# Side-chain requirements of a nanobody against FlbT

The target is the flagellar biosynthesis repressor FlbT from Acetobacteraceae.

Target sequence: MAGLGIRLDANDRMIINGAGIHFLTSAQIRLTNQARFLFGRQLLPPEQANTPARRIYYALQTAYVGTSEERTSALSEARYYIEIFSKETTSETARELLSSALASAEQEDLYTALKLARRIIRHEDAVLGAAKKDLGV

Starting nanobody, numbered sequentially along the chain: EVQLVESGGGLVQTGGSLRLSCTASGSNIRLYIMGWYRQVPGTQYELVAGILNDGTTKYEDSVKGRFTISRDNAKNTLYLQMNSLKPEDTGMYYCAGFSLILEKTSWGQGTQVTVSS

Predicted starting complex, target first:
Amino acid sequence: MAGLGIRLDANDRMIINGAGIHFLTSAQIRLTNQARFLFGRQLLPPEQANTPARRIYYALQTAYVGTSEERTSALSEARYYIEIFSKETTSETARELLSSALASAEQEDLYTALKLARRIIRHEDAVLGAAKKDLGV
Amino acid sequence: EVQLVESGGGLVQTGGSLRLSCTASGSNIRLYIMGWYRQVPGTQYELVAGILNDGTTKYEDSVKGRFTISRDNAKNTLYLQMNSLKPEDTGMYYCAGFSLILEKTSWGQGTQVTVSS
Repeated sequence: MAGLGIRLDANDRMIINGAGIHFLTSAQIRLTNQARFLFGRQLLPPEQANTPARRIYYALQTAYVGTSEERTSALSEARYYIEIFSKETTSETARELLSSALASAEQEDLYTALKLARRIIRHEDAVLGAAKKDLGV
Repeated sequence: EVQLVESGGGLVQTGGSLRLSCTASGSNIRLYIMGWYRQVPGTQYELVAGILNDGTTKYEDSVKGRFTISRDNAKNTLYLQMNSLKPEDTGMYYCAGFSLILEKTSWGQGTQVTVSS
């Protein structure tokens, strides 16, 4: 059987072409043609878009797997947050990742932009971890 | 960069209550790690209560059950409700916010809380 096989666990979510799918039980599916989709751990729930890097990821996620009506606004939102973060950050690593993510998004390579944004999230989590220790929080 | 201004401090008797406010400007605190700190003269700052960007809270043991930290993102304001106040709670109270982008803590000017016997 041609296509891409995907294994999903109970309570996994998937977004494909703007359609949200919630798997009540485990499933195996096959995508028989090309599609823009994200599933499982690739999806950031909206309530978790609570850090600067996660706001960027969520906007890029919406641009990638959202409806066509959402895409332009989502890309503008992603650019806005990337530019603010890039302007203000003192981290050369973060600035380089942000620049690459924006370049990828502008070339409509949104999957690459998402992967770069996830690396920005990992950087941000390291900053958060250090801050929590230093601040006692 | 965020600017933080505390208010609500003052003189109160043991067993009383105060509500501290910290109004932010220049940036929205929605994505910040926020906290209240206090200093007794001649000592280091100590965390009284913190609230993370995901809403998780942490309290110093001596204030648990008496103090409540909260934030109102729409008003860009952090609060500390202080109940059952004790003389040991006397000190200068500071609002602080950590920016994940700037990797920097901003501090308010402080507000004095004095609890009399």

No binding measurements enter this account; every structure and every outcome is a prediction.

## CDR3 and the target helices

Given E103R, the model expects greatly diminished binding. In the starting design, Glu103 of CDR3 hydrogen-bonds to target His123 and rests against target Val127, one helical turn away. With arginine in its place, the nanobody can no longer be placed on the target with confidence. The swap reverses the charge and replaces a hydrogen-bond acceptor with a longer donor, which probably suits the histidine poorly. The starting design remains the current lead.

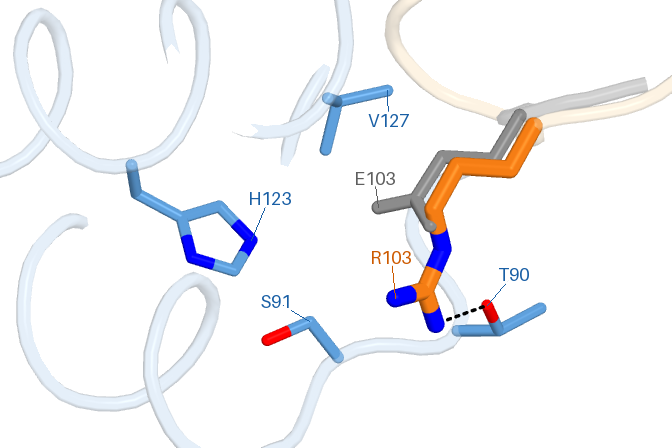
The E103R swap, with the old side chain in gray, the new one in orange, and target Thr90, Ser91, His123 and Val127 in blue. Only one of the repeated predictions is pictured each time, with dashes for its possible hydrogen bonds; some don't hold up in repeat predictions, and the text doesn't count them.

The prediction for T105K is a large reduction in affinity. Thr105 of CDR3 only grazes target Leu135, yet the lysine variant has no reliable modelled binding position. So slight a contact does not explain the result, although a long, positively charged side chain may be hard to accommodate here. Thr105 is retained.

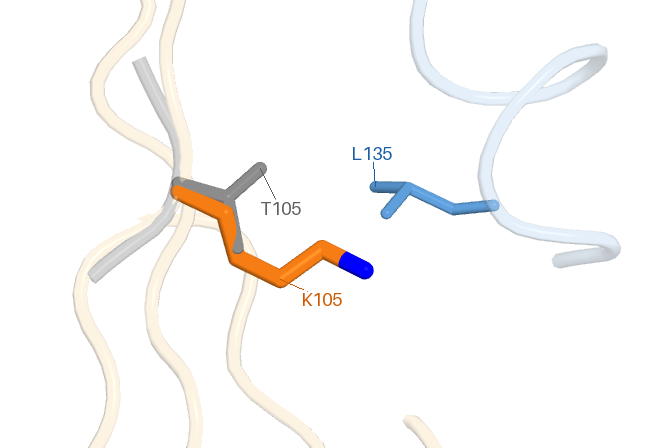
The T105K swap beside target Leu135.

Following L100V/L102Y, modelled binding is essentially unaltered. Binder Leu100 lies against target Thr51, Pro52, Glu124 and Leu128; valine gives up Thr51 and picks up Val127. Binder Tyr102 keeps the leucine's contact with target Glu88, and backbone hydrogen bonds appear from binder residues 101 and 102 to target Thr89 and Thr90, respectively. Meanwhile, binder Leu47 and Lys58 lose their packing with target Gly136. Gains and losses seem to balance, and neither swap is kept.

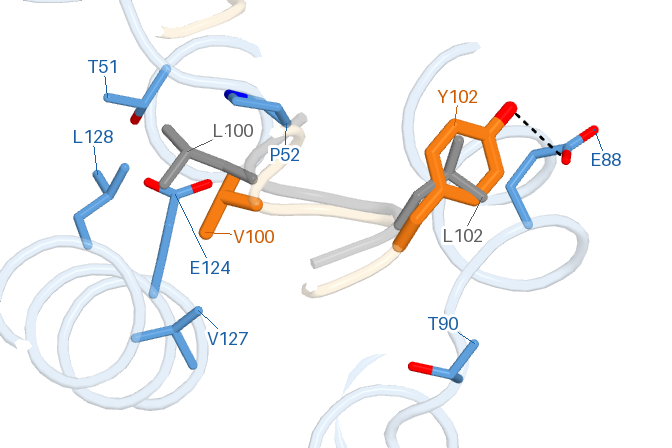
The L100V/L102Y swaps among target Thr51, Pro52, Glu88, Thr90, Glu124, Val127 and Leu128.

## CDR1 and its CDR2 neighbours

With I33Y installed, the nanobody is predicted to be a far inferior binder. Ile33 of CDR1 meets target Leu128 and Val137, and tyrosine reaches the same pair. Around it, binder Leu31, Leu52 and Lys58 lose packing with target Asn50, Lys132 and Gly136, respectively, although the backbone of binder Ile101 gains a hydrogen bond to target Thr89. The larger, hydroxyl-bearing ring may fit this aliphatic patch only by displacing its neighbours. Ile33 stays.

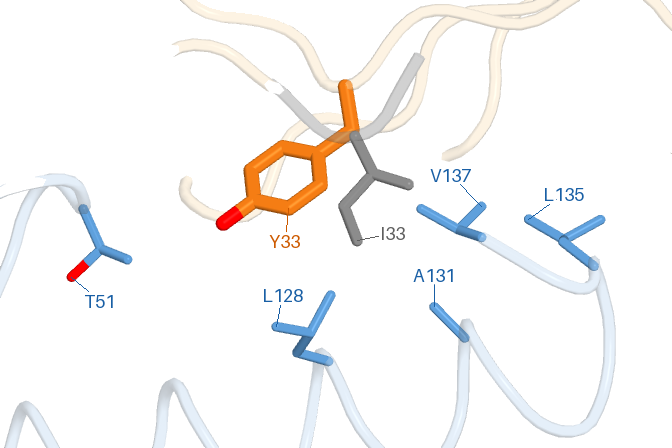
The I33Y swap with target Thr51, Leu128, Ala131, Leu135 and Val137.

The N28S variant is expected to gain affinity for the target. Neither asparagine nor serine at this CDR1 position makes a persistent contact with FlbT, so the contacts offer no explanation. The smaller polar side chain might influence the shape of the loop, but that is conjecture. This variant becomes the current lead.

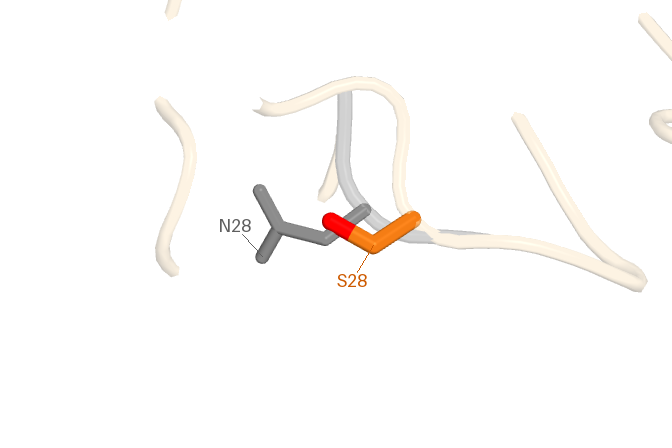
The N28S swap, with no target residue near enough to be drawn.

Given Y32D, the model expects improved binding. Tyr32 of CDR1 has no lasting contact with the target, and aspartate merely brushes target Pro52. The main changes occur nearby: binder Leu31 leaves target Asn50, Thr51 and Pro52, binder Ile29 reaches target Glu88, and binder Ile33 adds target Ala131 and Lys132. The benefit therefore appears indirect, with a small, charged residue letting CDR1 settle differently. Y32D joins N28S in the current lead.

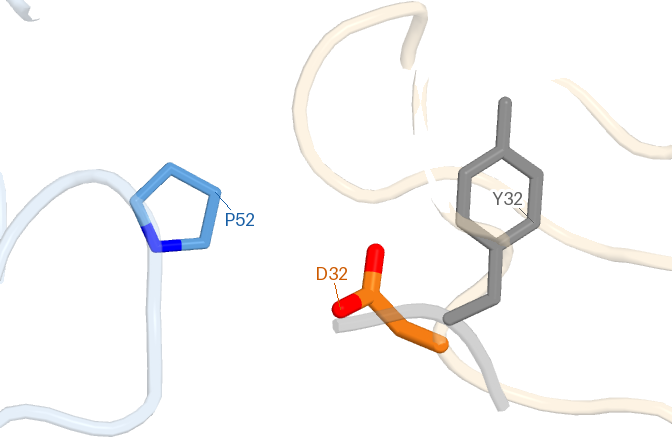
The Y32D swap beside target Pro52.

The pair D32F/L52W is computed to be strongly affinity-reducing. In CDR2, Trp52 contacts target Lys132 and Val137, as leucine does, while binder Phe32 loses the aspartate's light touch on target Pro52. The Ile29 and Ile33 contacts that arrived with Asp32 disappear. In exchange, binder Leu31 and Leu100 meet Pro52, and binder Asn53 hydrogen-bonds to the backbone of target Asn50. An aromatic residue at position 32 may undo the CDR1 rearrangement, but the bulk of tryptophan could also contribute. Both swaps are discarded.

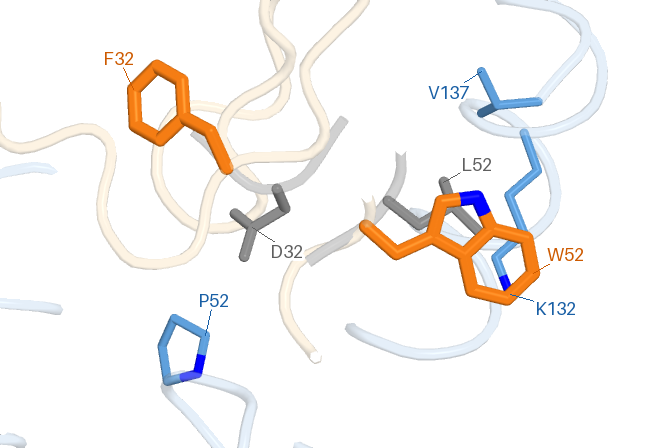
The D32F/L52W swaps with target Pro52, Lys132 and Val137.

Following D32H/N53L, predicted binding is reduced. Binder His32 has no stable target contact, whereas Leu53 of CDR2 trades the asparagine's faint contact with target Asn50 for packing against target Thr51. Binder Leu31 gains target Pro52 and binder Phe98 gains target Leu135, but the same Ile29 and Ile33 contacts vanish again. This recurrence suggests that Asp32 supports them, although the effects of the two swaps cannot be separated. The current lead is unchanged.

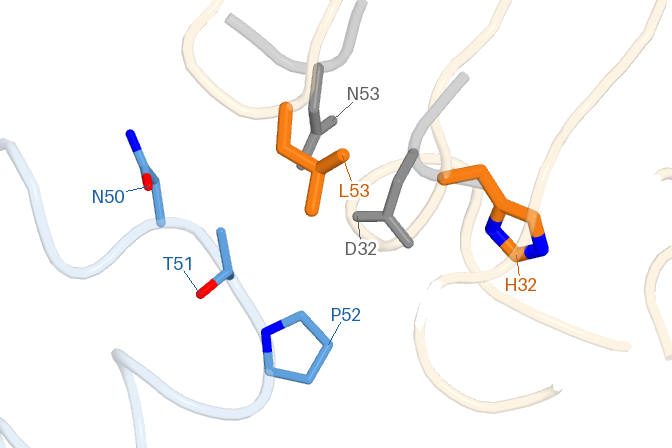
The D32H/N53L swaps with target Asn50, Thr51 and Pro52.

## The CDR3 tip and the CDR2 flank

With I51L/I101V installed, the nanobody is modelled as a roughly equivalent binder. Position 51 of CDR2 makes no sustained target contact with either side chain. In CDR3, Val101 preserves the isoleucine's packing with target Pro52, Phe85, Glu88 and Thr89, along with its backbone hydrogen bond to Thr89. Binder Arg30 also reaches Pro52. A slightly smaller branched hydrophobe apparently fills the site adequately, but the pair is not adopted.

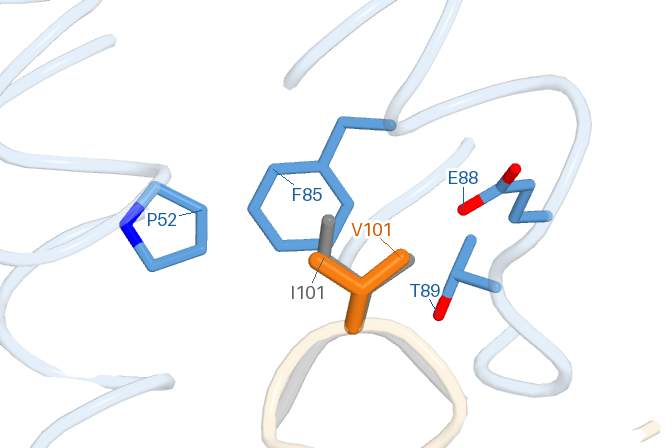
The I101V swap against target Pro52, Phe85, Glu88 and Thr89.

The L100Y variant is expected to keep about the affinity of the current lead. Binder Leu100 now contacts target Glu124 and Leu128. Tyrosine retains both, adds target Pro52, Phe85, His123 and Val127, and hydrogen-bonds to His123. Binder Asp32, Asn53 and Phe98 also gain contacts, but hydrogen bonds are lost from the binder's Leu102 backbone to target Thr90 and from its Glu103 to target Ser91. The ring seems to win its packing at the expense of neighbouring polar interactions, and leucine is retained.

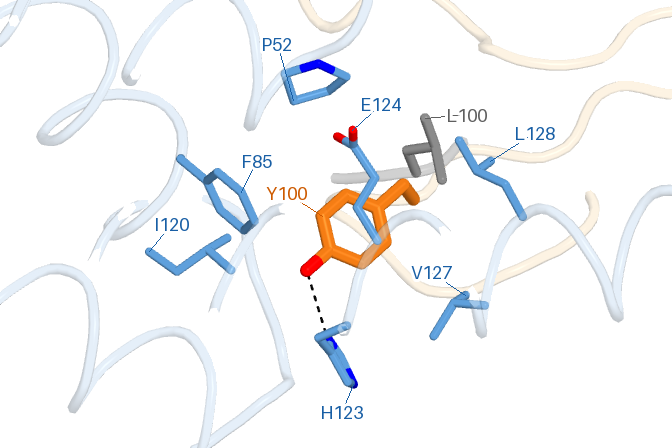
The L100Y swap among target Pro52, Phe85, Ile120, His123, Glu124, Val127 and Leu128.

Given I101N, the model expects severely diminished binding. Binder Ile101 sits against target Pro52, Phe85, Glu88 and Thr89, whereas asparagine contacts target Ser91 instead and loses the backbone hydrogen bond to Thr89. The nanobody shifts, separating its Ile29 from target Glu88 and breaking the bond between its Glu103 and Ser91. Since valine is tolerated here, the likely problem is polarity: an amide is poorly compensated for shedding water against proline and phenylalanine rings. Ile101 stays.

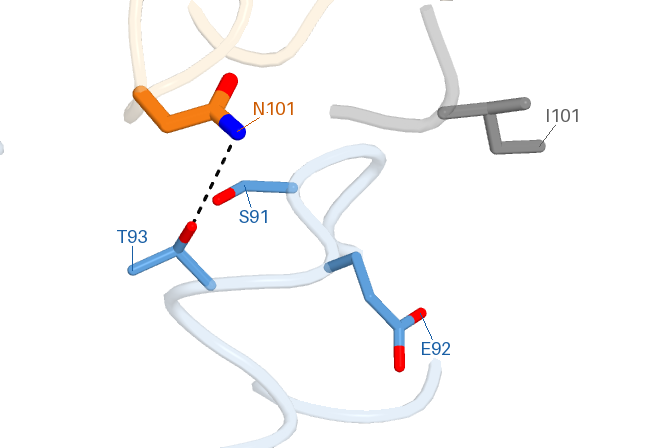
The I101N swap near target Ser91, Glu92 and Thr93, with the old binder superimposed on the new pose.

The L102W swap is computed to be approximately affinity-neutral. Tryptophan keeps the backbone hydrogen bond to target Thr90 but loses the leucine's packing with target Glu88, while binder Lys104 comes to rest on Thr90. A bond made through the main chain can survive a change of side chain, which may explain the tolerance at this CDR3 position. The swap is not carried forward.

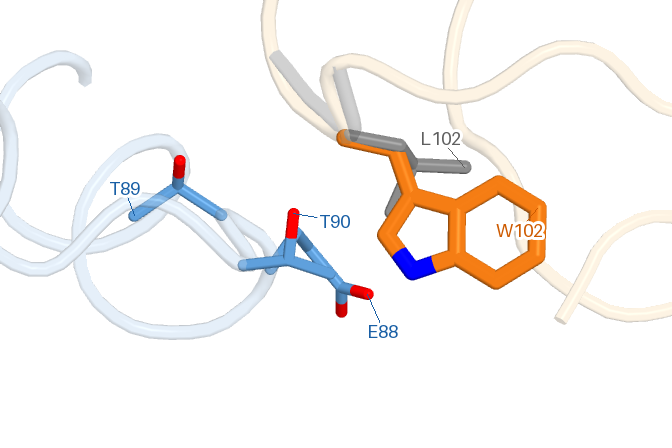
The L102W swap beside target Glu88, Thr89 and Thr90.

Following L52F/F98G, predicted binding is sharply reduced. Phe98 of CDR3 covers target Val127 and Ala131, whereas glycine scarcely reaches Val127. The nanobody adopts a different pose, in which its residue 52 leaves target Lys132 and Val137 for target Thr51, Pro52 and Glu124. Removing the ring plausibly uncovers a hydrophobic patch and loosens CDR3, although the larger residue in CDR2 may share responsibility. Neither swap is kept.

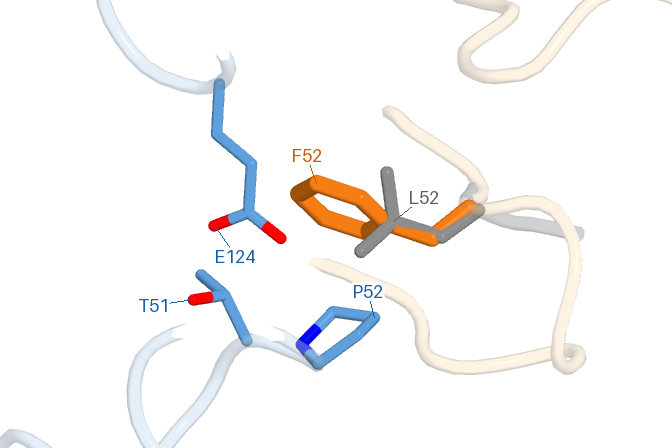
The L52F swap near target Thr51, Pro52 and Glu124, with the old binder superimposed on the new pose.

With L52T installed, the nanobody is predicted to bind about as well as the current lead. The packing of binder Leu52 against target Lys132 and Val137 dwindles to a marginal touch with threonine. That a smaller, more polar residue serves equally well suggests that this CDR2 contact contributes little. The current lead keeps leucine.

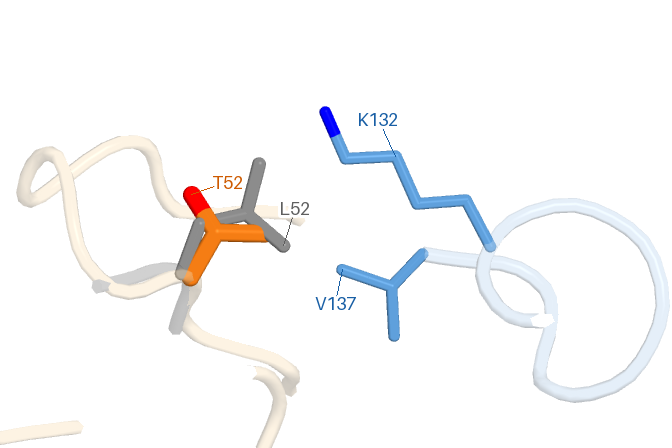
The L52T swap beside target Lys132 and Val137.

The L100D/I101L variant is expected to lose a great deal of affinity. Binder Asp100 still contacts target Glu124 and Leu128, and adds a hydrogen bond to the Leu128 backbone, but it brings a negative charge close to that of Glu124. Binder Leu101 keeps the isoleucine's contacts except for packing with target Thr89, and binder Phe98 gains Leu128. Repulsion is a plausible cause, given that uncharged valine and tyrosine are tolerated at position 100, though altered branching at 101 cannot be excluded. Both swaps are dropped.

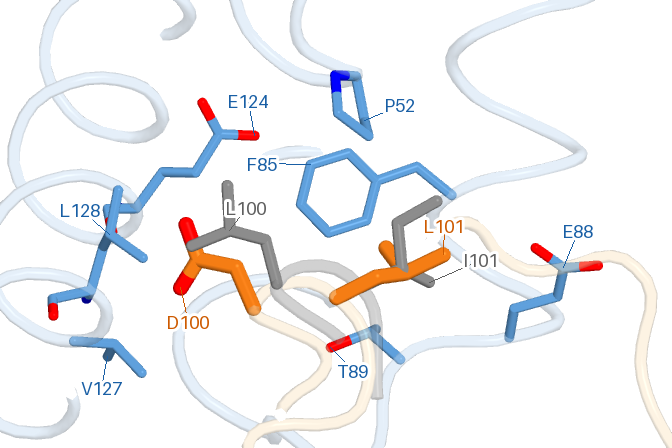
The L100D/I101L swaps among target Pro52, Phe85, Glu88, Thr89, Glu124, Val127 and Leu128.

Given N53F/L102F, the model expects improved binding. Where binder Asn53 only skims target Asn50, phenylalanine spans target Asn50, Thr51 and Leu128, bridging a loop and a helix. Binder Phe102 preserves the contact with target Glu88 and the backbone bond to target Thr90, and binder Leu100 regains target Pro52. The broader packing at position 53 is an attractive explanation, but neither swap is tested alone, so the gain belongs to the pair. Both enter the current lead.

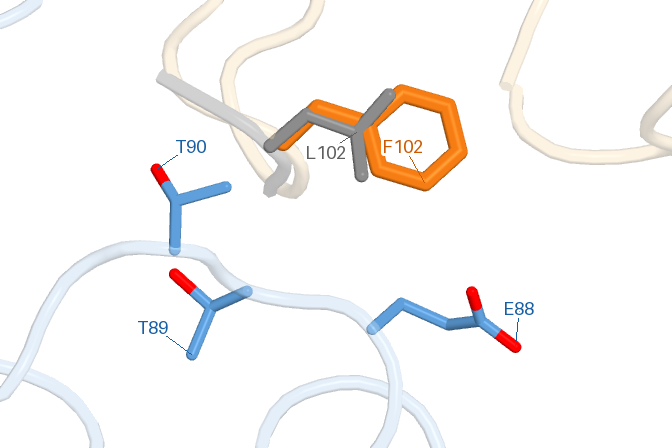
The L102F swap beside target Glu88, Thr89 and Thr90.

## The interface as a whole

The best design carries N28S/Y32D/N53F/L102F. It is predicted to bind far better than the starting nanobody, and its interface is modelled with confidence.

Final sequence: EVQLVESGGGLVQTGGSLRLSCTASGSSIRLDIMGWYRQVPGTQYELVAGILFDGTTKYEDSVKGRFTISRDNAKNTLYLQMNSLKPEDTGMYYCAGFSLIFEKTSWGQGTQVTVSS

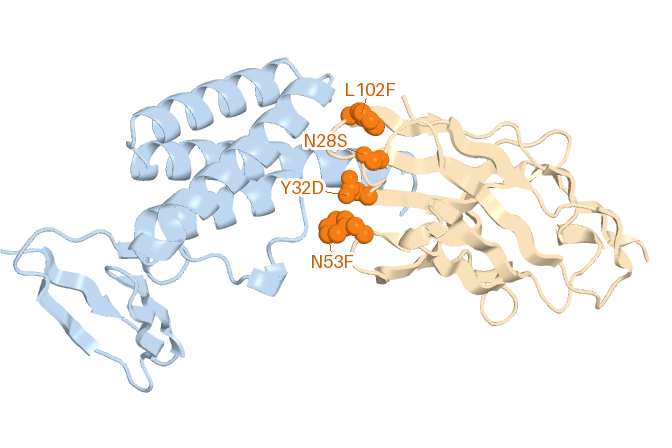
The final complex, with the target in pale blue, the binder in pale orange, and side chains that differ from the start as orange spheres.

The predictions favor a hydrophobic centre. Binder Ile33 and Phe98 cover the target helix from Val127 to Leu135, while position 101 needs a branched nonpolar residue, isoleucine or valine, against target Pro52 and Phe85. Binder position 100 accepts uncharged side chains of several sizes. Around this centre, binder Glu103 hydrogen-bonds to target Ser91 and His123, and binder Tyr37 and Lys58, neither of them varied, bond to the backbone of target Leu135 and Gly136.

At the binder's periphery, the predictions favor serine at 28, aspartate at 32, and phenylalanines at 53 and 102 together, while 102 tolerates other large residues and 52 tolerates threonine. They disfavor arginine at 103, lysine at 105, tyrosine at 33 and a polar amide at 101. On the weaker evidence of paired swaps, they also argue against aromatic rings at 32 or 52, removal of the ring at 98, and a negative charge at 100 beside target Glu124.